The binder covered a stretch of loops and strands on an ethanolamine utilization protein from leotiomyceta, where proline, leucine and phenylalanine side chains lay among aspartates and backbone groups open to hydrogen bonding. All structures here were predicted, and every change in binding is a computational model's judgment of them, not a measurement.

Target sequence: MGNFVSKVKAKRTSAQKANPTITTTTDTMGDAKTPIKMTHYAGAQKTFDPPLIAHDNHFLGDVSTSGDEKMPITAGFYHFKPGTPLEYTYTYEEMKIILEGEGTLKDGSGQEVHAKAGDVFYFPKGSVITFSTERPEGVKAFFCGQRARGAA

Starting design, an 83-residue minibinder: QPFGFPDEELRRLIYDASVLAQLVIGAEPESKAEQRRAAAEASRLVRRAARAVDREPRLTRRQRRFLRRLFRRLERELRRIQQ

Here is the predicted structure of the unmutated complex.
Amino acid sequence: MGNFVSKVKAKRTSAQKANPTITTTTDTMGDAKTPIKMTHYAGAQKTFDPPLIAHDNHFLGDVSTSGDEKMPITAGFYHFKPGTPLEYTYTYEEMKIILEGEGTLKDGSGQEVHAKAGDVFYFPKGSVITFSTERPEGVKAFFCGQRARGAA
Amino acid sequence: QPFGFPDEELRRLIYDASVLAQLVIGAEPESKAEQRRAAAEASRLVRRAARAVDREPRLTRRQRRFLRRLFRRLERELRRIQQ
Repeated sequence: MGNFVSKVKAKRTSAQKANPTITTTTDTMGDAKTPIKMTHYAGAQKTFDPPLIAHDNHFLGDVSTSGDEKMPITAGFYHFKPGTPLEYTYTYEEMKIILEGEGTLKDGSGQEVHAKAGDVFYFPKGSVITFSTERPEGVKAFFCGQRARGAA
Repeated sequence: QPFGFPDEELRRLIYDASVLAQLVIGAEPESKAEQRRAAAEASRLVRRAARAVDREPRLTRRQRRFLRRLFRRLERELRRIQQ
């Protein structure tokens, strides 16, 4: 736990820097006998309350970020409710699955999709997506994007 | 102003405080002492964010209400961990 807070802060700053070119080695011997643990975020869909990040109706929070210094992946939850649509420009790639609710996603080509639970989306780097819903319950989604924690 | 917030530093402080607090609250720590230290750090950041929200006149009434509700809940949970 003491490193937990430091890791959160460090990953936000460190992921913006490329590693020096020293590098990539094939040396696996240092860790060969140490088991690698997974991390369990029990019940996170229900217990994690994403913070307000846009207008008064868009909520997003990063639950987990990988340890890759150059190209981390970051996963979390995005909730949105009726109100001002969010127009978002992706400077990274992301996948998203709709967990609950129904809404509208529109891209820059004019494609408009009525999204519902179970739908999966790929957002390429450079895409501009508009998220909105008229359903009072809102929409809940899980995402995994290739970016540092907090970079959204 | 991206995302409808009056400034980016406030948005970032709100985000960092909220996420850190919730990761501490939801964690399975290796020791209670470590959990209490992390909760104390998160609580300081939450209080800083809450004060910044209270001092920012450009937030809408709805934005302020959502953020106050969130920070009050997070601070209560962090305090419970520290007891």

At the start, the binder's opening loop lay along target Leu52, Ala54 and His55. Helix 1 crossed target Pro51 and reached Phe48 and Asp62, while helix 3 spanned target Asp49 to Asp56. Parts of helices 1 and 2 and the loop between them also touched the target's N-terminal segment. Each variant made one swap in the template, meaning the best design up to that point.

F5Y, in the opening loop, made the design less likely to bind, by the model. Binder Phe5 had rested against target Leu52, and with tyrosine there the complex could not be placed reliably. The added hydroxyl may have been unwelcome beside a nonpolar side chain, though no dependable structure was available to confirm that.

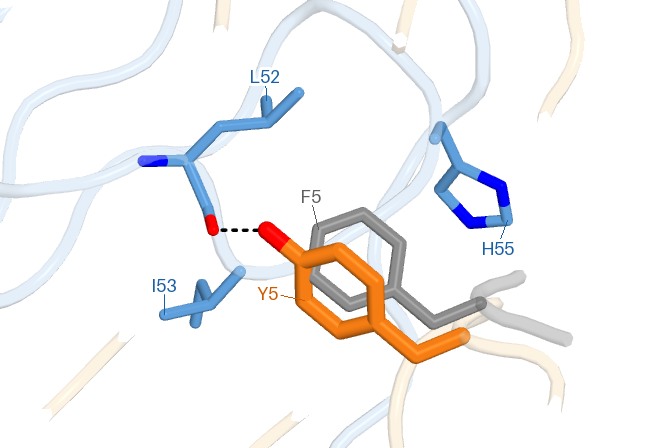
F5Y with the old side chain in gray, the new one in orange, and target Leu52, Ile53 and His55 in blue. In every panel, a dashed line is a polar contact in that particular model; the text counts only contacts that most of the models share.

F66Y, on helix 3, left the modelled likelihood of binding about the same. The tyrosine kept phenylalanine's contact with target Phe59, added Leu52 and hydrogen-bonded to the backbone of Pro50. Binder Arg12 also gained a hydrogen bond to the backbone of target Gly150. These bonds may only have repaid the cost of taking polar groups out of water, and the template kept Phe66.

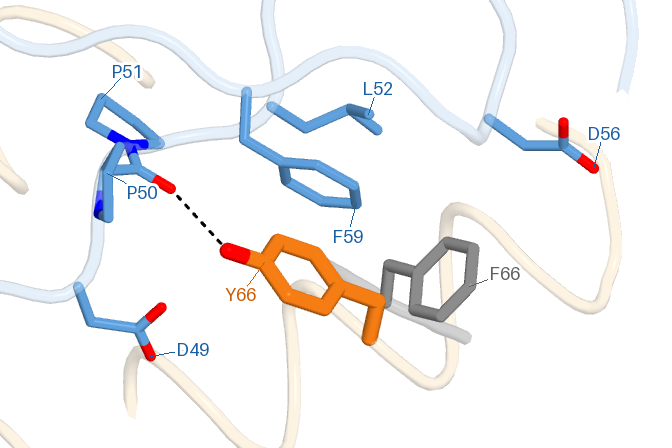
F66Y among target Pro50, Pro51, Leu52 and Phe59.

With D16E on helix 1, the model found the design about as likely to bind as before. Binder Asp16 had formed a salt bridge with target Arg12. The longer glutamate carried the same charge but found no lasting partner, and the binder shifted on the target. That bridge apparently contributed little, and the swap was not kept.

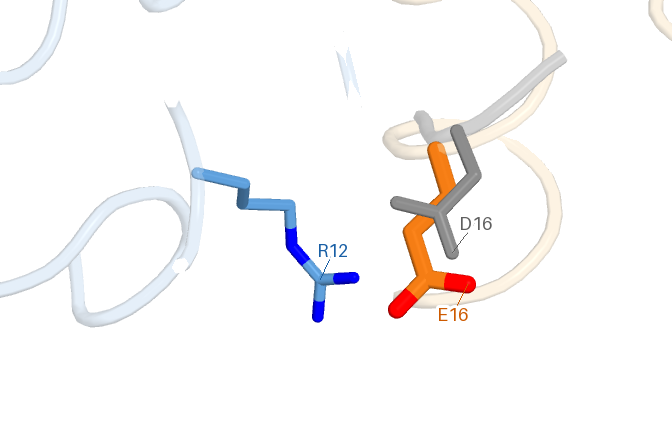
D16E beside target Arg12.

F3M, in the opening loop, lowered the predicted chance of binding. Binder Phe3 had lain against target Ala54 and Leu86 while its backbone hydrogen-bonded to that of His55. The methionine variant gave no trustworthy arrangement of the two chains. Methionine is also hydrophobic, but its flexible, unbranched chain may have steadied this loop less well.

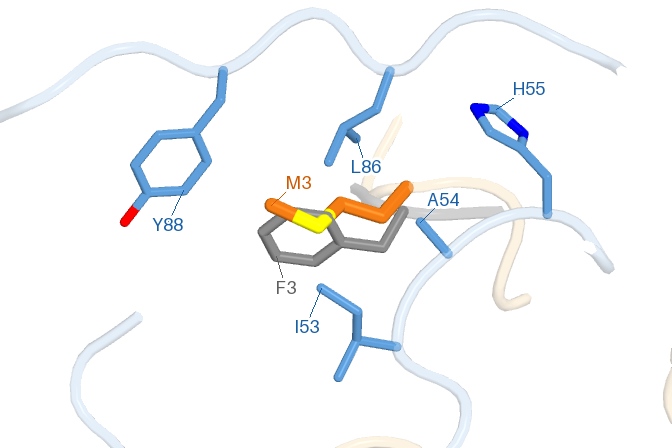
F3M with target Ala54, His55, Leu86 and Tyr88.

F3Y, at the same position, raised the predicted chance of binding and became the template. Binder Tyr3 preserved the backbone bond to target His55 and the contact with Leu86, and it touched Glu87 in place of Ala54. Binder Tyr15 also settled against target Asp62. A rigid ring with a polar tip plausibly suited a site bordered by both leucine and glutamate, although the hydroxyl showed no hydrogen bond to the target.

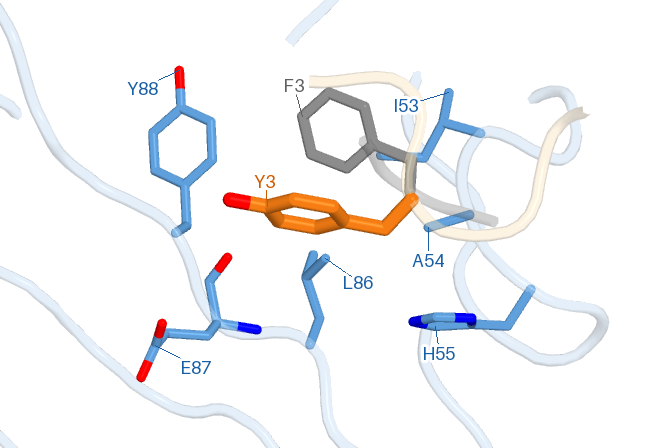
F3Y with target Ala54, His55, Leu86 and Glu87.

G4S, next along the loop, was less likely to bind than the new template, by the model. Glycine and serine both only grazed target His55, but the binder moved. Its Val19 gained contact with target Pro51, while its Leu20, Arg62 and Gln63 lost their packing against target Val5, Asp56 and His55, respectively. Glycine may have allowed a backbone shape that serine disfavored.

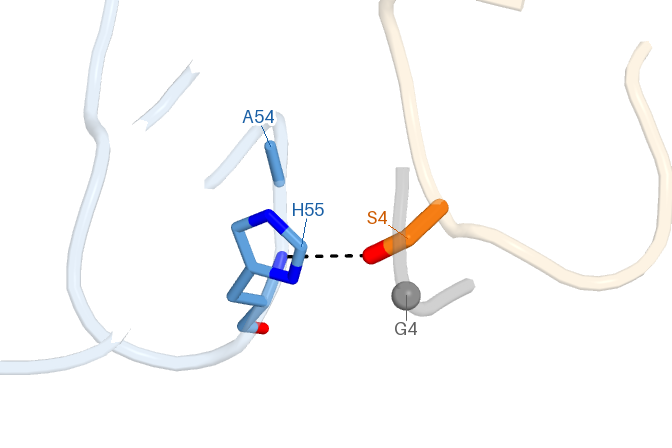
G4S next to target Ala54 and His55.

Y15L, on helix 1, made no appreciable difference to how likely the model considered binding. Binder Tyr15 had touched target Pro51, Leu60, Gly61, Asp62 and Gly150, hydrogen-bonding to both the side chain and backbone of Asp62. Leucine retained only Pro51. Elsewhere, binder Val19, Leu23 and Phe66 picked up target Phe48, Tyr41 and Leu52, respectively, and binder Gln63 lost target Asp56. The new nonpolar contacts may have offset the losses. Tyr15 stayed.

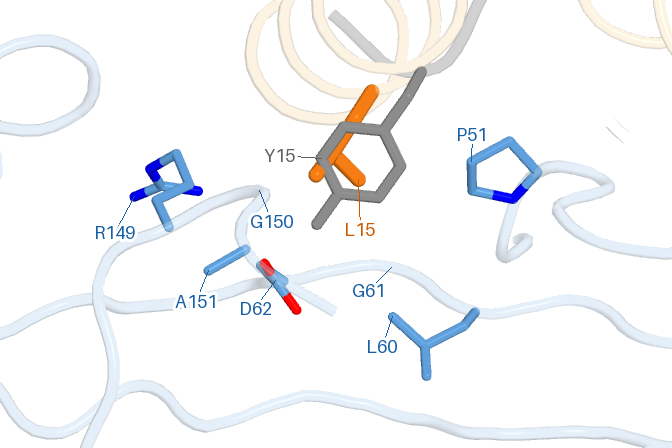
Y15L among target Pro51, Leu60, Gly61, Asp62 and Gly150.

The model rated Q22L, also on helix 1, far less likely to bind. Binder Gln22 had lain against target Phe48 and Asp49 and hydrogen-bonded to the Asp49 backbone. Leucine's side chain cannot make that bond, and the variant had no reliable placement. The amide probably helped fix the helix against this target loop.

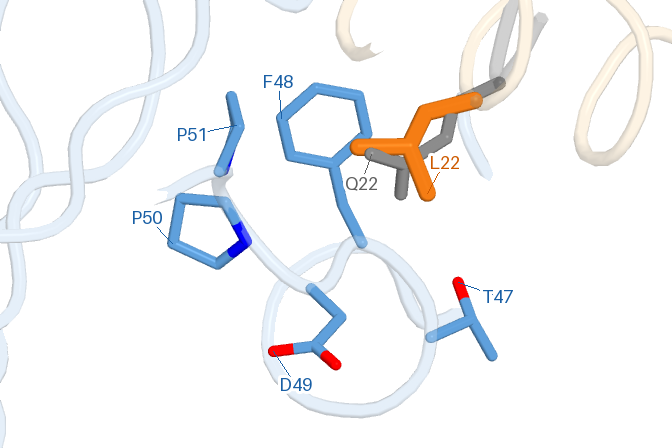
Q22L with target Phe48, Asp49, Pro50 and Pro51.

R73Q, on helix 3, cut the predicted likelihood of binding sharply. Binder Arg73 had formed a salt bridge with target Asp49, and with the shorter, neutral glutamine the model could not settle on a complex. Taken with Q22L, this suggested that target Asp49 was an anchor, held through both its backbone and its carboxylate.

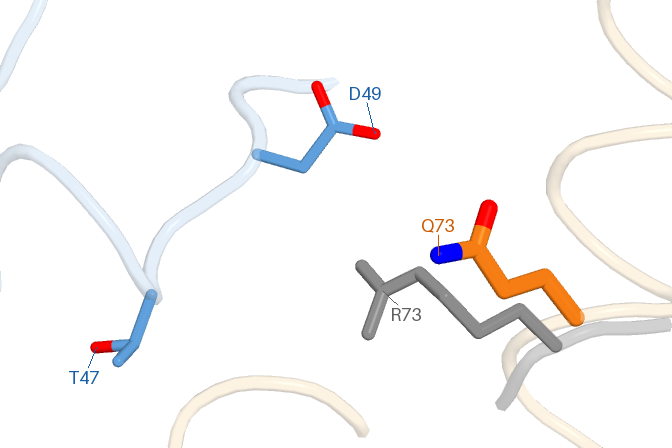
R73Q facing target Thr47 and Asp49.

A27T, in the loop after helix 1, came out less likely to bind in the model. Binder Ala27 had no consistent target contact in the template, and threonine merely brushed target Tyr41. The binder shifted, its Phe66 gaining target Leu52 and its Leu70 losing target Pro51. The branched side chain may have disturbed the loop while offering little in return.

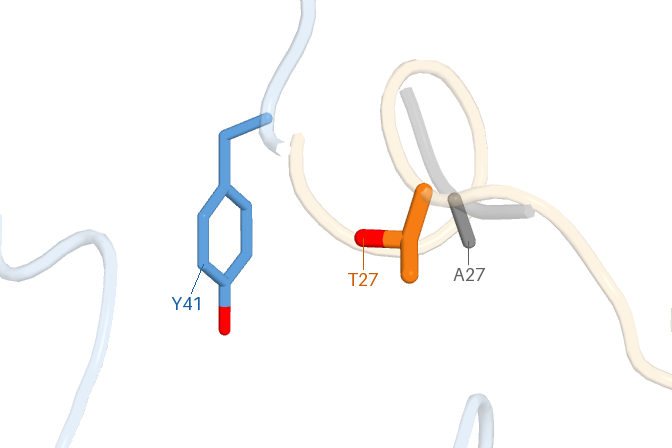
A27T near target Tyr41, with the old binder laid onto the new pose.

Y3L, back in the opening loop, was about as likely to bind as the template, by the model. Leucine kept the backbone hydrogen bond to target His55 and leaned on Ala54 instead of Leu86 and Glu87. An aromatic ring therefore seemed unnecessary, and the contacts did not fully explain why leucine matched tyrosine when phenylalanine and methionine had not. The template retained Tyr3.

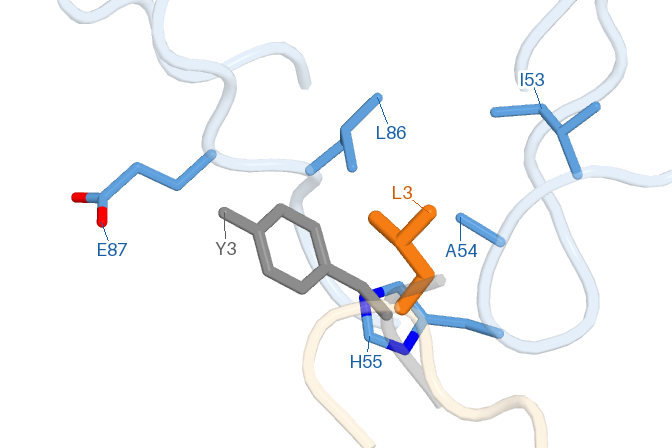
Y3L with target Ala54, His55, Leu86 and Glu87.

G26M, at the end of helix 1, made the design far more likely to bind, by the model. Binder Gly26 had made no stable contact, whereas methionine reached target Tyr41, Ala44 and Phe48. Binder Val19 also gained contact with target Pro51. The long, pliable side chain probably covered a hydrophobic patch that glycine had left open, and methionine's greater preference for a helix may have helped too. The template now carried F3Y/G26M.

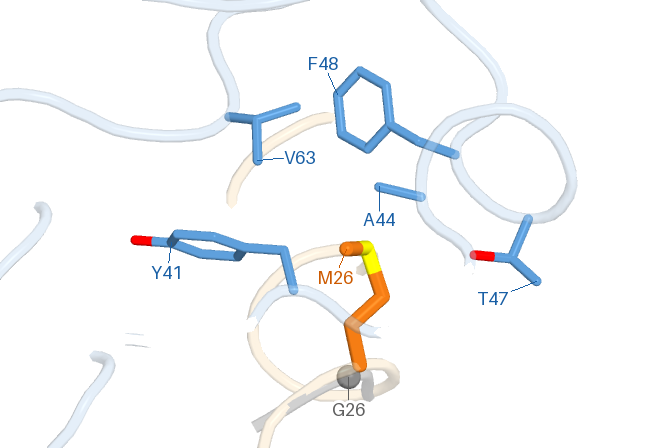
G26M among target Tyr41, Ala44, Thr47, Phe48 and Val63.

Binding became less likely in the model with E28M, in the adjoining loop. Binder Glu28 had only skimmed target His40, while methionine lay against target Phe4 and Tyr41. Binder Tyr3, Leu20 and Leu23 gained target Tyr88, Phe4 and Val8, respectively, and binder Phe5 lost target Ala54. The contacts gave no clear reason for the decline, since packing was mostly added.

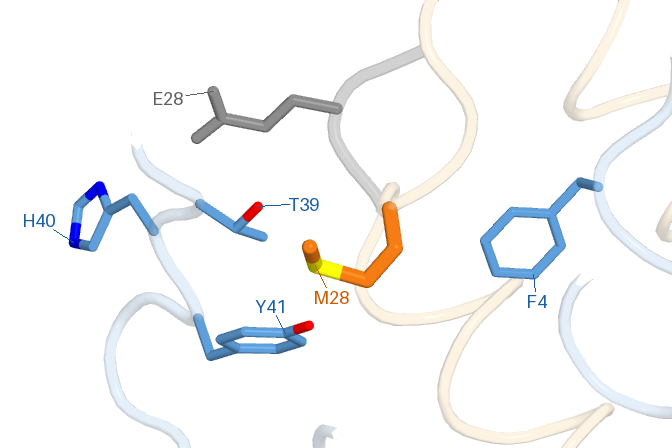
E28M with target Phe4, His40 and Tyr41, the old binder superposed on the new pose.

P2R, near the binder's N terminus, left the predicted chance of binding essentially unchanged. Proline had been in marginal contact with target His55. Arginine hydrogen-bonded to target Thr89, and binder Asp16 regained its salt bridge to target Arg12. Such polar contacts compete with water, which may be why they brought no net gain. The swap was not carried forward.

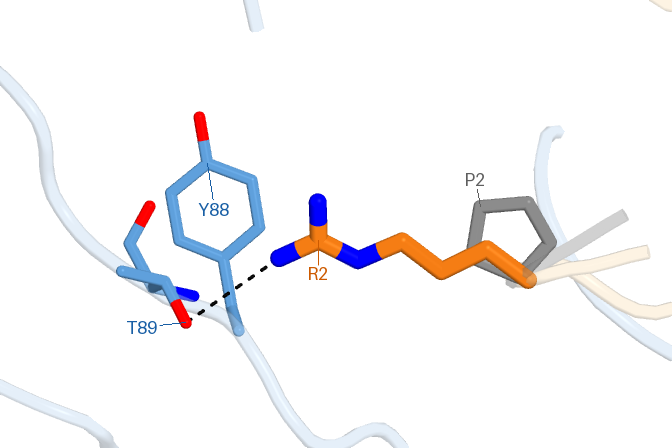
P2R beside target Tyr88 and Thr89.

By the model, L20W on helix 1 was neither clearly more nor less likely to bind. Binder Leu20 had just reached target Val8, and the bulkier tryptophan rested on target Arg12. The binder moved, and its Tyr15 stopped packing against target Asp62. One contact seemed to have been traded for another, and Leu20 remained.

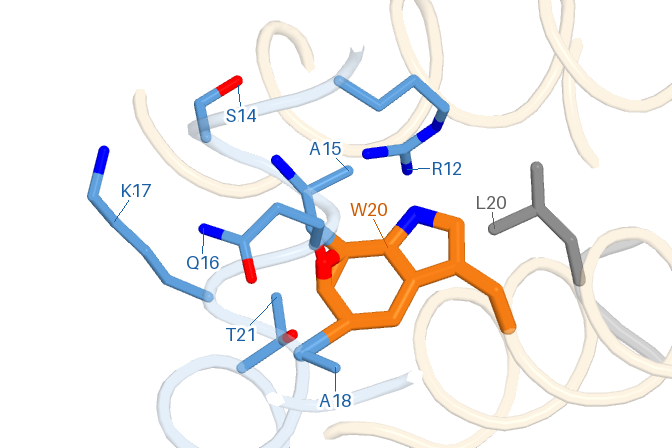
L20W with target Arg12, Ser14, Ala15 and Gln16.

L67I, on helix 3, was more likely to bind, according to the model. Both side chains lay against target Leu52, so the contacts did not explain the gain. Isoleucine branches closer to the backbone and may have fitted that spot more snugly. The template became F3Y/G26M/L67I.

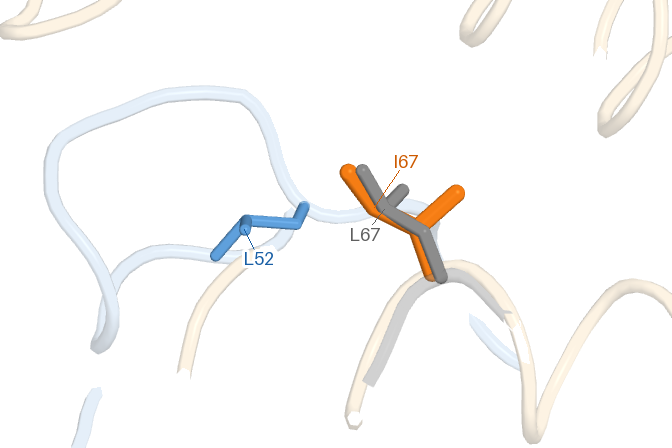
L67I against target Leu52.

L70I, one helical turn along, was less likely to bind, according to the model. Binder Leu70 had touched both target Asp49 and Pro51, but isoleucine held only Asp49. Leucine's more distant branch probably supplied the reach to the proline. The same exchange of isomers thus had opposite predicted effects on neighboring turns.

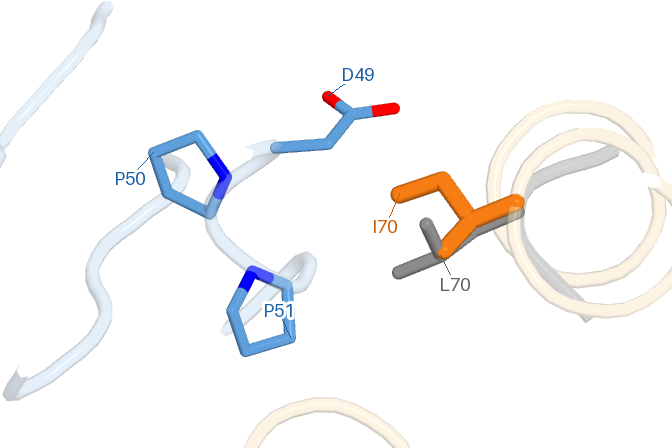
L70I with target Asp49, Pro50 and Pro51.

E28R, in the loop after helix 1, had little effect on the modelled likelihood of binding. Arginine lost glutamate's faint contact with target His40 and found no regular partner, while binder Tyr15 lost its packing against target Asp62. Charge at this position appeared to matter little, and the template kept Glu28.

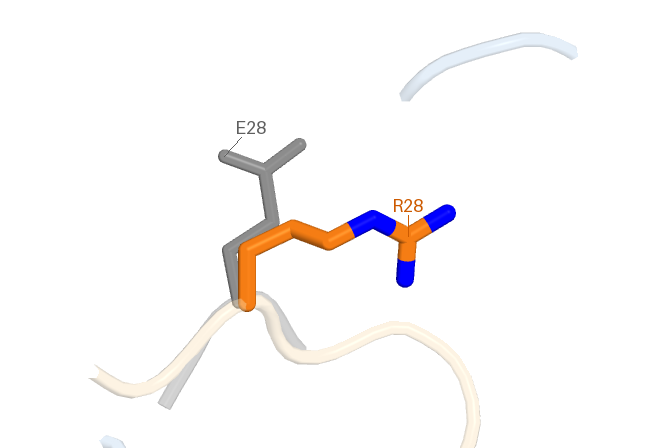
E28R with the old binder laid onto the new pose and no target residue close enough to draw.

F5V, in the opening loop, left the design less likely to bind, by the model. Binder Phe5 had spread across target Leu52, Ile53 and Ala54, whereas valine scarcely reached Ile53. Valine was probably too small to cover this stretch. Together with F5Y, the result suggested a preference for a large and wholly nonpolar side chain.

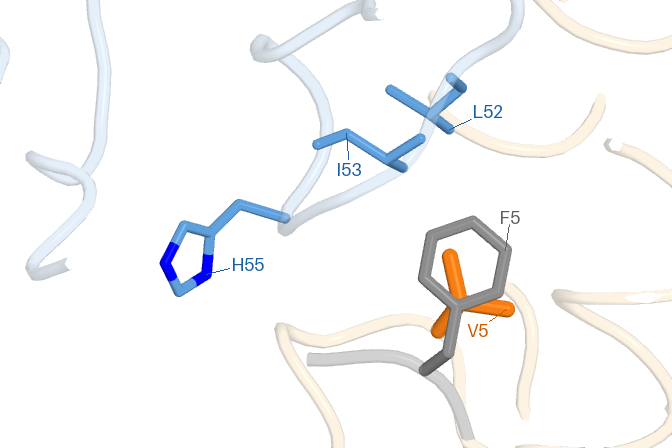
F5V near target Leu52, Ile53 and His55, the old binder superposed on the new pose.

The best design overall was F3Y/G26M/L67I. By the model, it was far more likely to bind than the starting design, and its interface was predicted with confidence.

Final sequence: QPYGFPDEELRRLIYDASVLAQLVIMAEPESKAEQRRAAAEASRLVRRAARAVDREPRLTRRQRRFIRRLFRRLERELRRIQQ

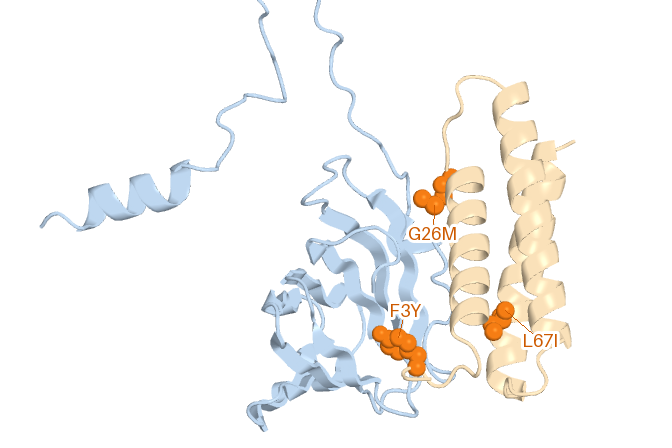
The whole final complex, with the target in pale blue, the binder in pale orange and the side chains that differ from the start as orange spheres.

The predictions favored a binder that held the target loop from Phe48 to Asp56 with a few well-placed polar groups amid hydrophobic packing. The most sensitive positions tested were binder Gln22, whose amide bonded to the backbone of target Asp49, and binder Arg73, whose positive charge met that residue's carboxylate. The largest predicted gain came from a long nonpolar side chain at binder position 26, where methionine still lay on target Phe48 in the final design.

Around those positions, the model preferred phenylalanine at binder position 5 and isoleucine at 67, both against target Leu52, with leucine at binder position 70 to reach target Pro51. Binder position 3 did best with tyrosine or leucine, its backbone paired with target His55, and glycine was preferred to serine beside it. Binder positions 2, 15, 16, 20 and 66 each tolerated the one alternative tried, even where Tyr15 gave up its hydrogen bonds.

The predictions argued against removing either polar partner of target Asp49, shrinking binder Phe5 or giving it a hydroxyl, and placing methionine at binder positions 3 or 28 or threonine at 27. Swaps that added side-chain hydrogen bonds, or packing against the target's N-terminal segment, brought no predicted benefit.